# Refining a nanobody against a Vibrio thioredoxin domain-containing protein

The starting design was a 125-residue nanobody that rested its binding loops on the strands and neighbouring helices of a thioredoxin domain-containing protein from Vibrio. All structures and binding outcomes described here came from computation, not from measurement.

Target sequence, possibly a single domain of the protein: MQSPFIVEITEQNFREALEGSMNTPVLIHFWANAQPESAQILPELQSLAQQYNGAFTLALLNCEDQPALASQCGVQALPTIALF

Starting nanobody sequence: QVQLVESGGGLVQAGGSLRLACIASGRTSRVQAYAWFRQAPGKEREFVAAILVTVDITYYGESVKGRFTISRDNAKNTVYLQMNRLKPEDTAVYFCAAPGGIVFSPYDPEDYDFWGQGTQVTVSS

This is the structural model for those sequences.
Amino acid sequence: MQSPFIVEITEQNFREALEGSMNTPVLIHFWANAQPESAQILPELQSLAQQYNGAFTLALLNCEDQPALASQCGVQALPTIALF
Amino acid sequence: QVQLVESGGGLVQAGGSLRLACIASGRTSRVQAYAWFRQAPGKEREFVAAILVTVDITYYGESVKGRFTISRDNAKNTVYLQMNRLKPEDTAVYFCAAPGGIVFSPYDPEDYDFWGQGTQVTVSS
């Protein structure tokens, strides 16, 4: 993890990340390499999360690595976001 | 229900600037984002820009990146689109939109539930 304000979402940490939204807003960014627009914005989002210094958590969910989670969240097109 | 009303459109020469405003009213406390889309005659709606409510993160369409800036005024429930260095291809009806839920694709008009009536922007050569 490159920053305490940025987390990569997996099945192991998904519930904990959502529970953390009770204290700090969580932005989940759903992306895939197959959809270049969703990947191209990653550096900008990561920079913003660092600039905001903990005002929100950036949760990155790679849909190629986590297709079941993406499906459970209702993701149909990329990029998709969810705000908690 | 959320109501969105656009203003600020008009006729402008190429190279000029316009500032659009979108005033949101109604049950706005649950709105997660605001966006601008545009539609030229005979074309599909095109994503222009979006801004998230909680943290002011912004998204831009490739054709407007670097020229347009989206911003918010929380006190007035107003979203702005500053359009600089306008080109004839920016001519379109500009719509303000908001999603109805917390999961949406910022770029996809089908994920937006609330729409304004639109304001015409015409850029002359």

Residues are numbered sequentially along each chain, without an antibody numbering scheme. The nanobody's CDR3 ran alongside a target strand, with Ile102 and Phe104 forming backbone-to-backbone hydrogen bonds to target Leu83 and Ile81. In CDR2, Leu52, Val55, Ile57 and Tyr59 covered a largely hydrophobic surface made of target Leu27, Ile41, Leu48, Tyr52, Phe56 and Ile81. From CDR1, Gln32 lay against target Leu83.

Each step applied several replacements to the working design, meaning the best design found up to that point.

## Step 1: Asp56Thr/Val103Asn/Phe104Lys

Asp56Thr/Val103Asn/Phe104Lys greatly reduced predicted binding, and the starting design was kept. In CDR3, Val103 had rested on target Ala82 and Phe104 on target Ile81, while Asp56 in CDR2 had only grazed target Tyr52. The variant could not be placed reliably on the target. Putting an amide and a positive charge against a nonpolar strand was the likely problem.

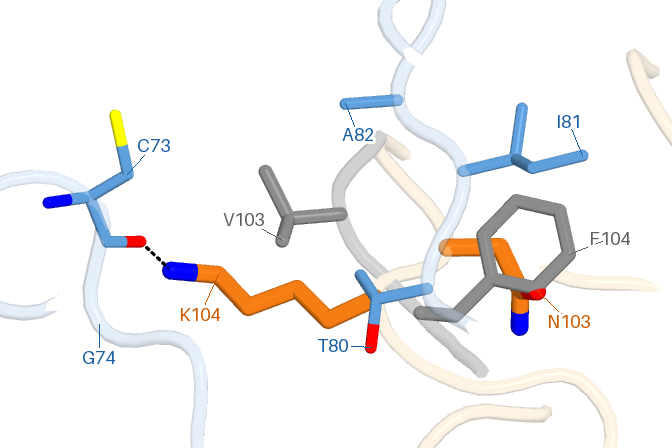
Phe104Lys and Val103Asn near target Cys73, Ile81 and Ala82, with old side chains gray, new ones orange and target residues blue. Each close-up shows one of several predicted models, with close polar atoms joined by dashes; the discussion ignores those that don't recur across predictions.

## Step 2: Val55Leu/Asp56Gly

Val55Leu/Asp56Gly improved predicted binding and gave a new working design. In CDR2, Val55 had leaned on target Tyr52 and Phe56. Leucine kept the phenylalanine contact and made a backbone hydrogen bond to the tyrosine, which Gly56, like the aspartate before it, merely brushed. Nanobody Thr54 lost its contact with target Pro25. A longer hydrophobic side chain next to a flexible glycine may have let the loop settle better against the aromatic patch.

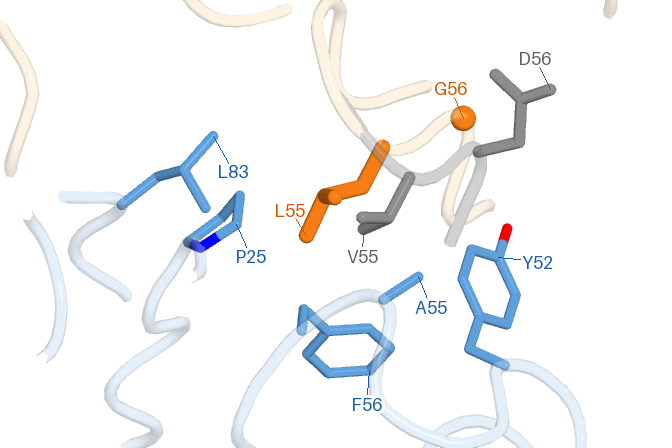
Val55Leu and Asp56Gly beside target Pro25, Tyr52 and Phe56.

## Step 3: Leu52Tyr/Gly56Phe/Phe104Met

With Leu52Tyr/Gly56Phe/Phe104Met, predicted binding was sharply reduced, so none was retained. Nanobody Leu52 had touched target Leu27 and Ile81, Phe104 had shared that isoleucine, and Gly56 had skimmed target Tyr52. No dependable bound structure emerged. Two new rings may have crowded CDR2, while flexible methionine may have been a poor substitute for the flat ring in CDR3.

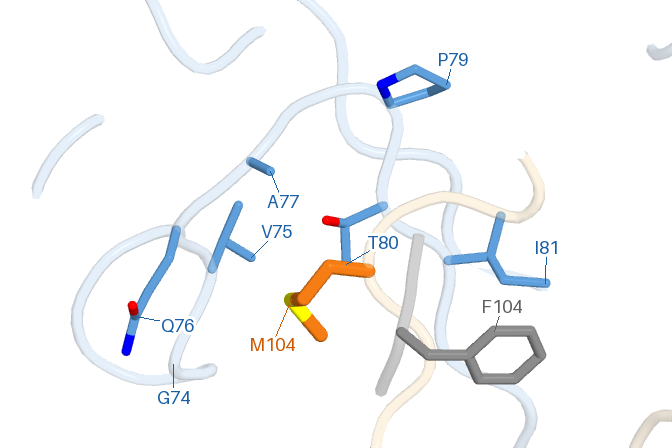
Phe104Met laid onto the earlier design's pose, near target Val75, Thr80 and Ile81.

## Step 4: Thr54Val/Leu55Glu/Ser105Met

Thr54Val/Leu55Glu/Ser105Met reduced predicted binding severely and was discarded. Nanobody Thr54 had lacked a steady partner, but Leu55 had sat on target Phe56, and Ser105 had hydrogen-bonded to the backbone of target Pro79. The variant's position was uncertain. A carboxylate probably suited the aromatic patch poorly, and methionine brought bulk where a small hydroxyl had fitted.

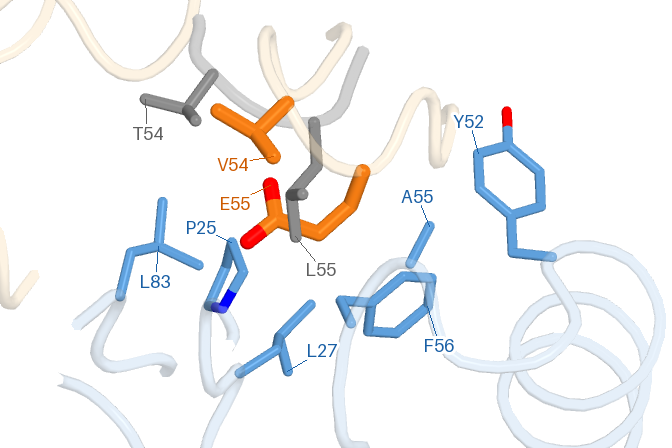
Leu55Glu and Thr54Val with target Pro25, Tyr52 and Phe56.

## Step 5: Gln32Val/Leu52Ile

After Gln32Val/Leu52Ile, predicted binding was improved, and both replacements were carried forward. Gln32 in CDR1 had by then only a glancing contact with target Leu83, whereas valine packed against it. At nanobody position 52, the contact moved from target Leu27 and Ile81 to the same Leu83. Two branched, nonpolar side chains now met on one target leucine, a plausible source of the gain, though their separate shares were unknown.

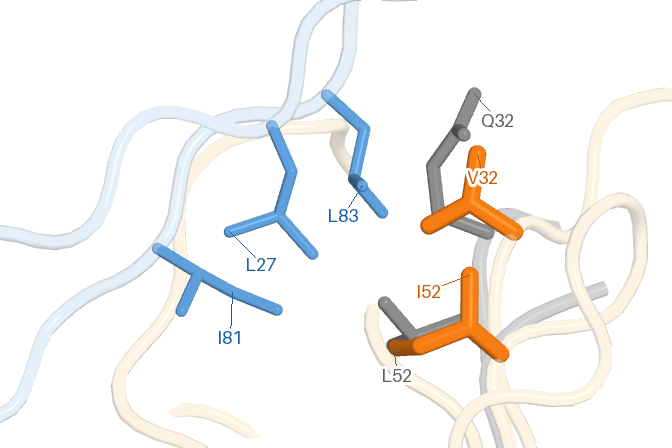
Leu52Ile and Gln32Val near target Leu27, Ile81 and Leu83.

## Step 6: Ile52Leu/Tyr59Phe

Ile52Leu/Tyr59Phe left predicted binding much reduced, and the working design stood. Leucine contacted target Ile81 as well as Leu83, and phenylalanine stayed on target Ile41, as tyrosine had. However, a salt bridge between nanobody framework Lys65 and target Glu44 disappeared. Removing the tyrosine hydroxyl or reversing the earlier replacement may have shifted the nanobody slightly, so that even these conservative changes disturbed a contact elsewhere.

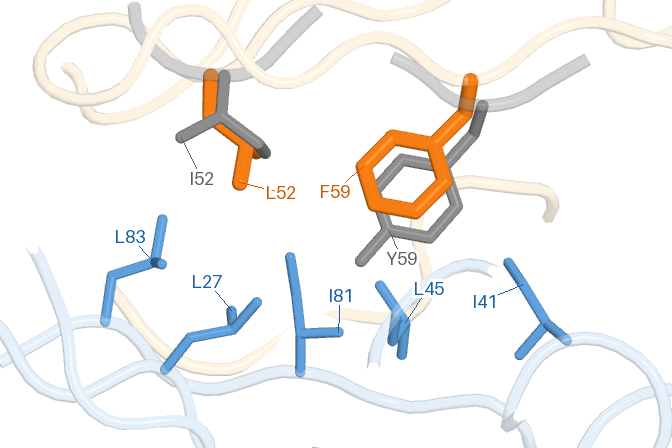
Tyr59Phe and Ile52Leu among target Ile41, Ile81 and Leu83.

## Step 7: Ile102Leu/Ser105Thr/Tyr107Met

Ile102Leu/Ser105Thr/Tyr107Met strongly reduced predicted binding and was set aside. In CDR3, Ile102 had lain against target Phe84, while Ser105 and Tyr107 had both engaged target Pro79. The variant found no convincing placement. Altering side-chain shape at both ends of this segment may have upset its backbone pairing with the target strand.

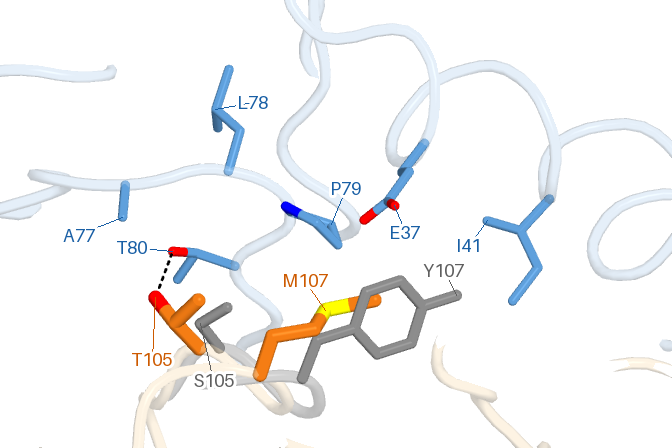
Ser105Thr and Tyr107Met near target Glu37, Ile41 and Pro79.

## Step 8: Tyr59His/Ser105Met

For Tyr59His/Ser105Met, predicted binding was greatly reduced, and neither replacement was kept. Nanobody Tyr59 had covered target Ile41, and Ser105 had bonded to the backbone of target Pro79. The new contacts could not be established. Histidine, smaller and more polar than tyrosine, was probably a poorer partner for isoleucine, and methionine may have been too long for the serine's site.

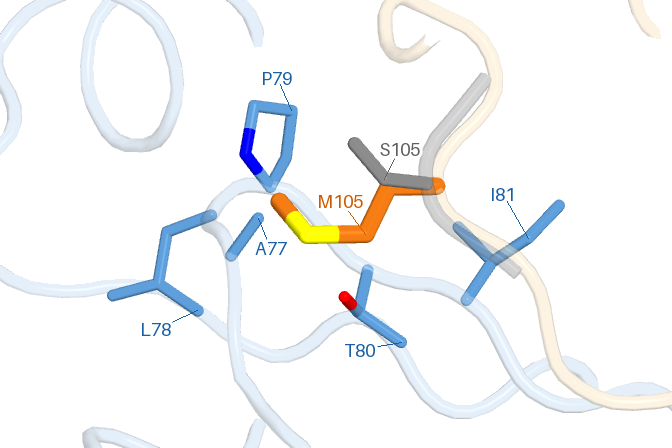
Ser105Met laid onto the earlier design's pose, beside target Ala77, Pro79 and Thr80.

## Step 9: Val103Leu/Ser105Tyr

Val103Leu/Ser105Tyr brought a large reduction in predicted binding and was dropped. Both original CDR3 residues were compact, with Val103 on target Ala82 and Ser105 at target Pro79. No reliable complex was obtained with the larger pair. Backbone pairing requires two chains to approach closely, and the added volume may have held them apart.

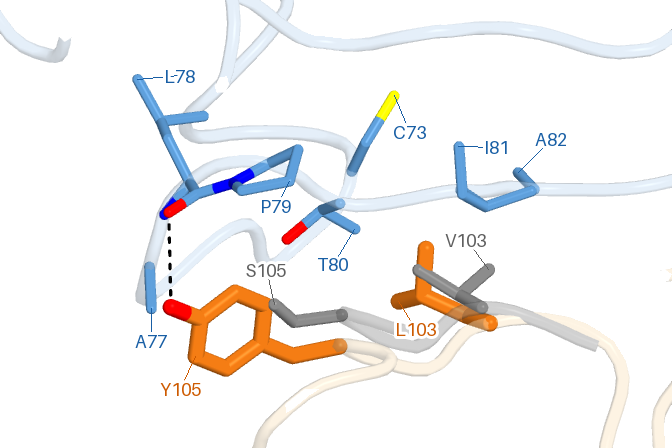
Ser105Tyr and Val103Leu alongside target Cys73, Pro79 and Ala82.

## Step 10: Leu55Phe/Tyr107Phe

Leu55Phe/Tyr107Phe reduced predicted binding, so the working design remained. Nanobody Leu55 had been touching target Pro25 and Phe56. Phenylalanine preserved those contacts and the backbone hydrogen bond, and added packing against target Tyr52 and Ala55. In CDR3, Phe107 kept target Pro79 and reached target Glu37. Nanobody Ile52, Ile57 and Ile102 also gained partners. The contacts did not explain the loss, a reminder that touching more of the target need not mean a better fit.

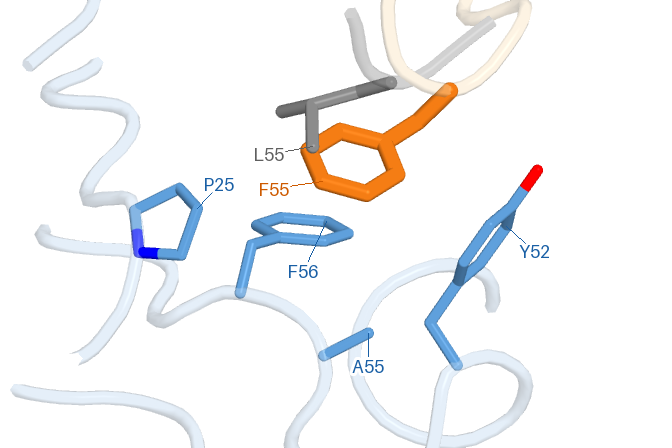
Leu55Phe with target Pro25, Tyr52, Ala55 and Phe56.

## Step 11: Tyr59Trp/Pro106Val/Tyr107Ile

With Tyr59Trp/Pro106Val/Tyr107Ile, predicted binding was heavily reduced, and the variant was rejected. Tryptophan lay on target Leu45 and Ile81, whereas tyrosine had lain on target Ile41. In CDR3, Val106 and Ile107 retained their predecessors' partners, target Ile81 and Pro79. The relocated ring may have been costly, as may the loss of proline's restraint on the loop.

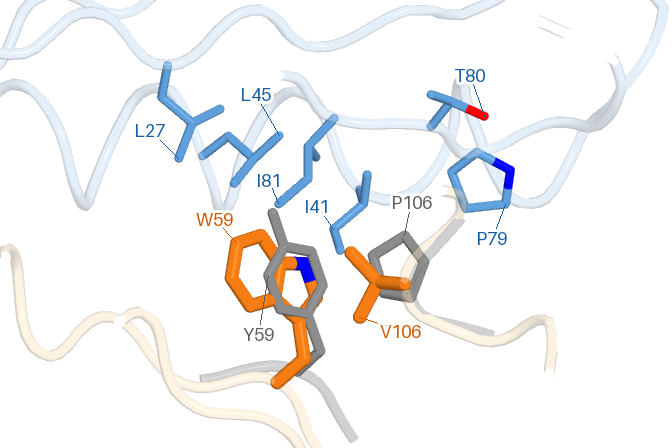
Tyr59Trp and Pro106Val near target Ile41, Leu45 and Ile81.

## Step 12: Ile102Tyr/Phe104Tyr/Pro106Leu

Ile102Tyr/Phe104Tyr/Pro106Leu reduced predicted binding by a wide margin and went no further. Nanobody Ile102 and Phe104 had supplied the backbone bonds to target Leu83 and Ile81, with Pro106 also resting on that isoleucine. The variant had no well-defined binding position. Tyrosine can make the same backbone bonds, so added bulk, hydroxyls in nonpolar surroundings or a looser loop were the likelier causes.

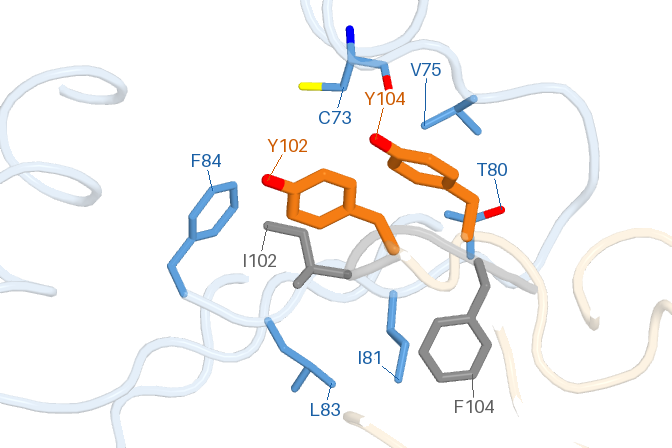
Phe104Tyr and Ile102Tyr laid onto the earlier design's pose, with target Ile81, Leu83 and Phe84.

## Step 13: Val32Ala/Ser105Gly

Val32Ala/Ser105Gly left predicted binding essentially unchanged, and the working design was retained. Alanine scarcely reached target Leu83, which valine had covered, although nanobody Ile102 picked up packing there. Glycine gave up the hydrogen bond to target Pro79 and only brushed that residue and its neighbour Thr80. The serine's bond therefore seemed dispensable, suggesting that any harm from earlier replacements at position 105 had more to do with size.

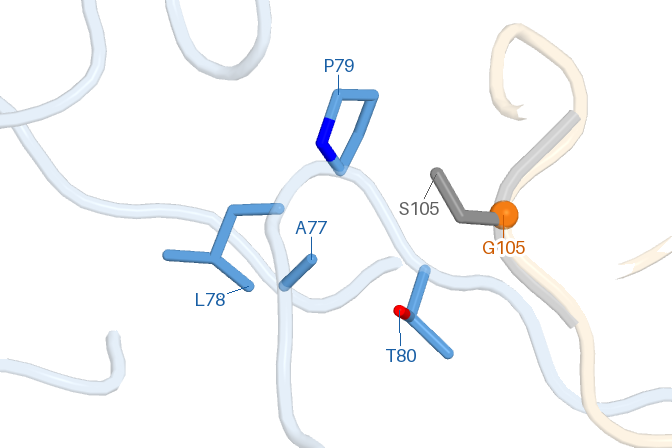
Ser105Gly beside target Ala77, Leu78, Pro79 and Thr80.

## Step 14: Ile52Leu/Thr54Arg/Leu55Val

Following Ile52Leu/Thr54Arg/Leu55Val, predicted binding was reduced, and the set was not adopted. In CDR2, Leu52 kept target Leu83 and added target Leu27 and Ile81. Arg54 reached target Pro25, where threonine had made no lasting contact, and Val55 held the same partners as leucine. These contacts offered no clear explanation, but two of the replacements reversed parts of earlier improvements, which may have outweighed any contribution from arginine.

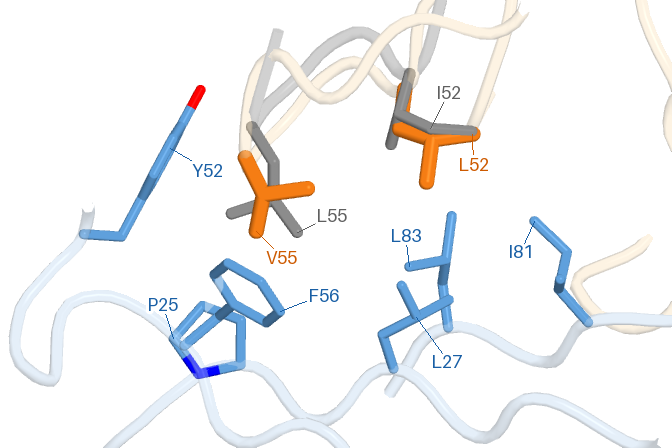
Leu55Val and Ile52Leu among target Pro25, Leu27, Phe56 and Leu83.

## Step 15: Val32Thr/Tyr59Asp

Val32Thr/Tyr59Asp sharply reduced predicted binding and was discarded. Nanobody Val32 and Tyr59 had covered target Leu83 and Ile41, both hydrophobic, and the variant yielded no trustworthy complex. Threonine roughly preserved valine's shape while adding polarity. Aspartate exchanged a broad ring for a short, charged group near a helix bearing target Glu37 and Glu44, and was probably the more disruptive change.

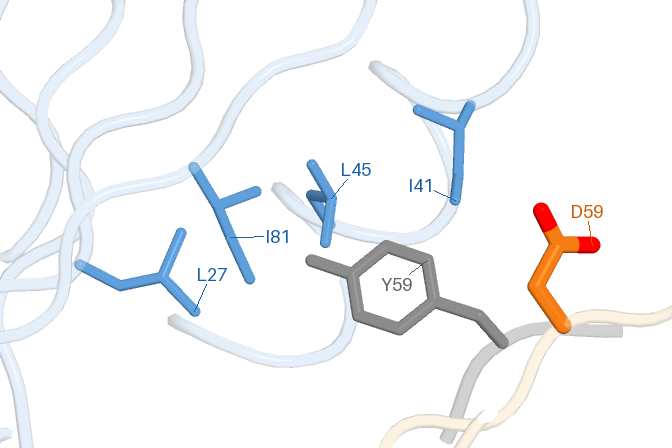
Tyr59Asp near target Leu27, Ile41, Leu45 and Ile81.

## Step 16: Gly56Met/Pro106Tyr

For Gly56Met/Pro106Tyr, predicted binding was much reduced, leaving the working design in place. Nanobody Gly56 had hardly met target Tyr52, while Pro106 had nestled against target Ile81. How the variant sat remained unresolved. Glycine permits unusual backbone angles and proline restricts them, so these larger residues may have reshaped both CDR2 and CDR3.

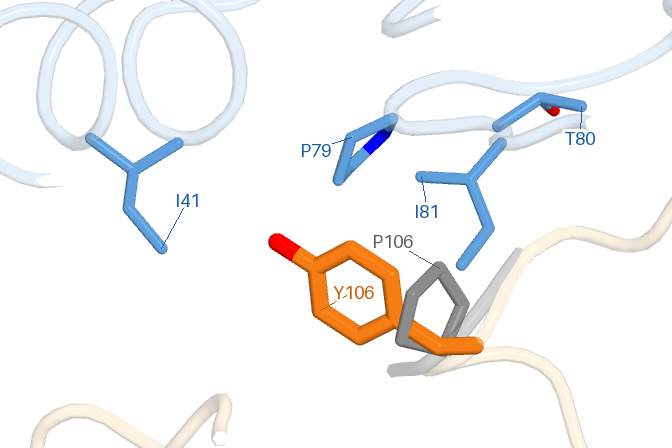
Pro106Tyr with target Ile41, Pro79 and Ile81.

## Step 17: Ser29Asp/Thr54Arg/Thr58Ala

Ser29Asp/Thr54Arg/Thr58Ala improved predicted binding, and all three entered the working design. None of the original residues had touched the target consistently, nor did Asp29 in CDR1 or Ala58 in CDR2. Arg54, however, lay against target Pro25, a contact suited to the nonpolar stem of its side chain. It had done so in step 14 too, but this time nanobody Ile52 and Leu55 were intact. That contact was the most visible explanation, although the other replacements may have helped indirectly.

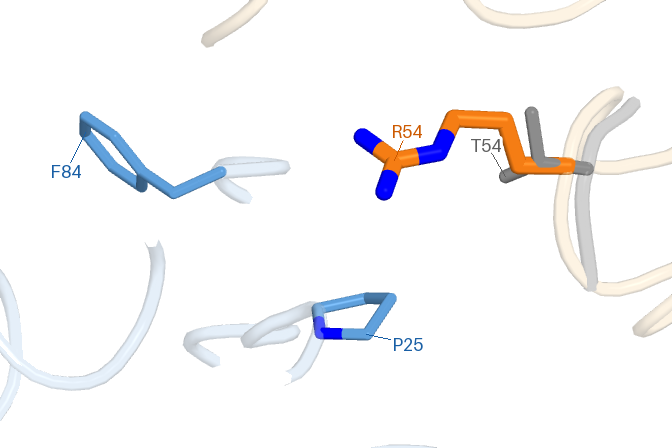
Thr54Arg near target Pro25 and Phe84.

## Step 18: Tyr59Ile/Val103Gly/Ser105Gly

Tyr59Ile/Val103Gly/Ser105Gly greatly reduced predicted binding and was not carried forward. The original residues had contacted target Ile41, Ala82 and Pro79, respectively, and the variant could not be positioned with confidence. Because Ser105Gly had been tolerated in step 13, suspicion fell on the lost ring at position 59 and the lost side chain at 103. Two new glycines may also have made CDR3 too flexible.

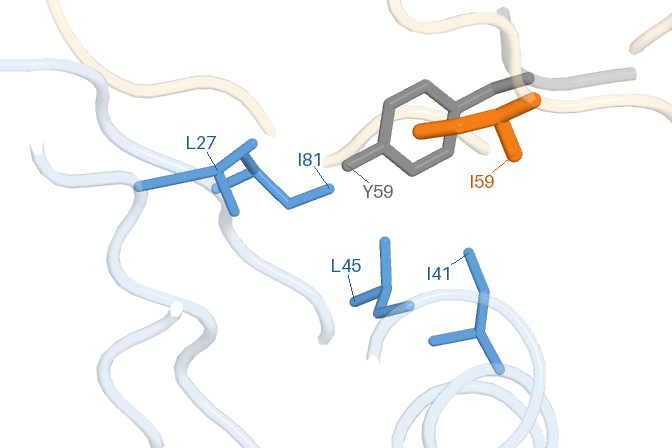
Tyr59Ile among target Leu27, Ile41, Leu45 and Ile81.

## The resulting design

The best design came from step 17 and carried Ser29Asp/Gln32Val/Leu52Ile/Thr54Arg/Val55Leu/Asp56Gly/Thr58Ala. Its predicted binding was greatly improved over the start, and its interface was modelled with confidence. Every retained replacement lay in CDR1 or CDR2.

Final nanobody sequence: QVQLVESGGGLVQAGGSLRLACIASGRTDRVVAYAWFRQAPGKEREFVAAIIVRLGIAYYGESVKGRFTISRDNAKNTVYLQMNRLKPEDTAVYFCAAPGGIVFSPYDPEDYDFWGQGTQVTVSS

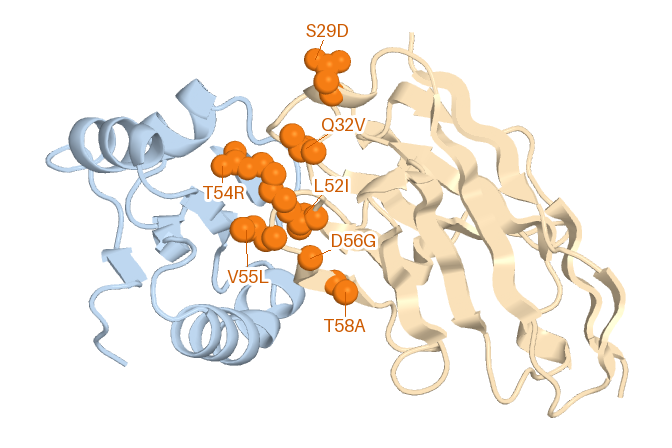
The whole final complex, with the target pale blue, the nanobody pale orange and side chains that differ from the start as orange spheres.

## What this target wants from a binder

The predictions favored a CDR3 that paired its backbone with target Ile81 and Leu83 and covered that strand with nonpolar side chains. Nanobody Ile102 sat on target Phe84, Val103 on target Ala82, and Phe104 and Pro106 on target Ile81, with Tyr107 against target Pro79. Position 105 appeared to need a small residue, serine or possibly glycine.

In the other loops, the predictions favored branched Val32 and Ile52 on target Leu83, and aliphatic Leu55 and Ile57 on target Phe56 with a glycine between them. Nanobody Arg54 on target Pro25, Tyr59 on target Ile41 and the salt bridge from Lys65 to target Glu44 completed the interface.

The changes to avoid were charges at nanobody positions 55, 59 and 104, extra bulk along CDR3, and loss of Tyr59 or Pro106. Every variant with one of those changes had greatly reduced predicted binding, though each carried other replacements as well. Overall, the predictions favored preserving the paired strand and adjusting the hydrophobic fit around it.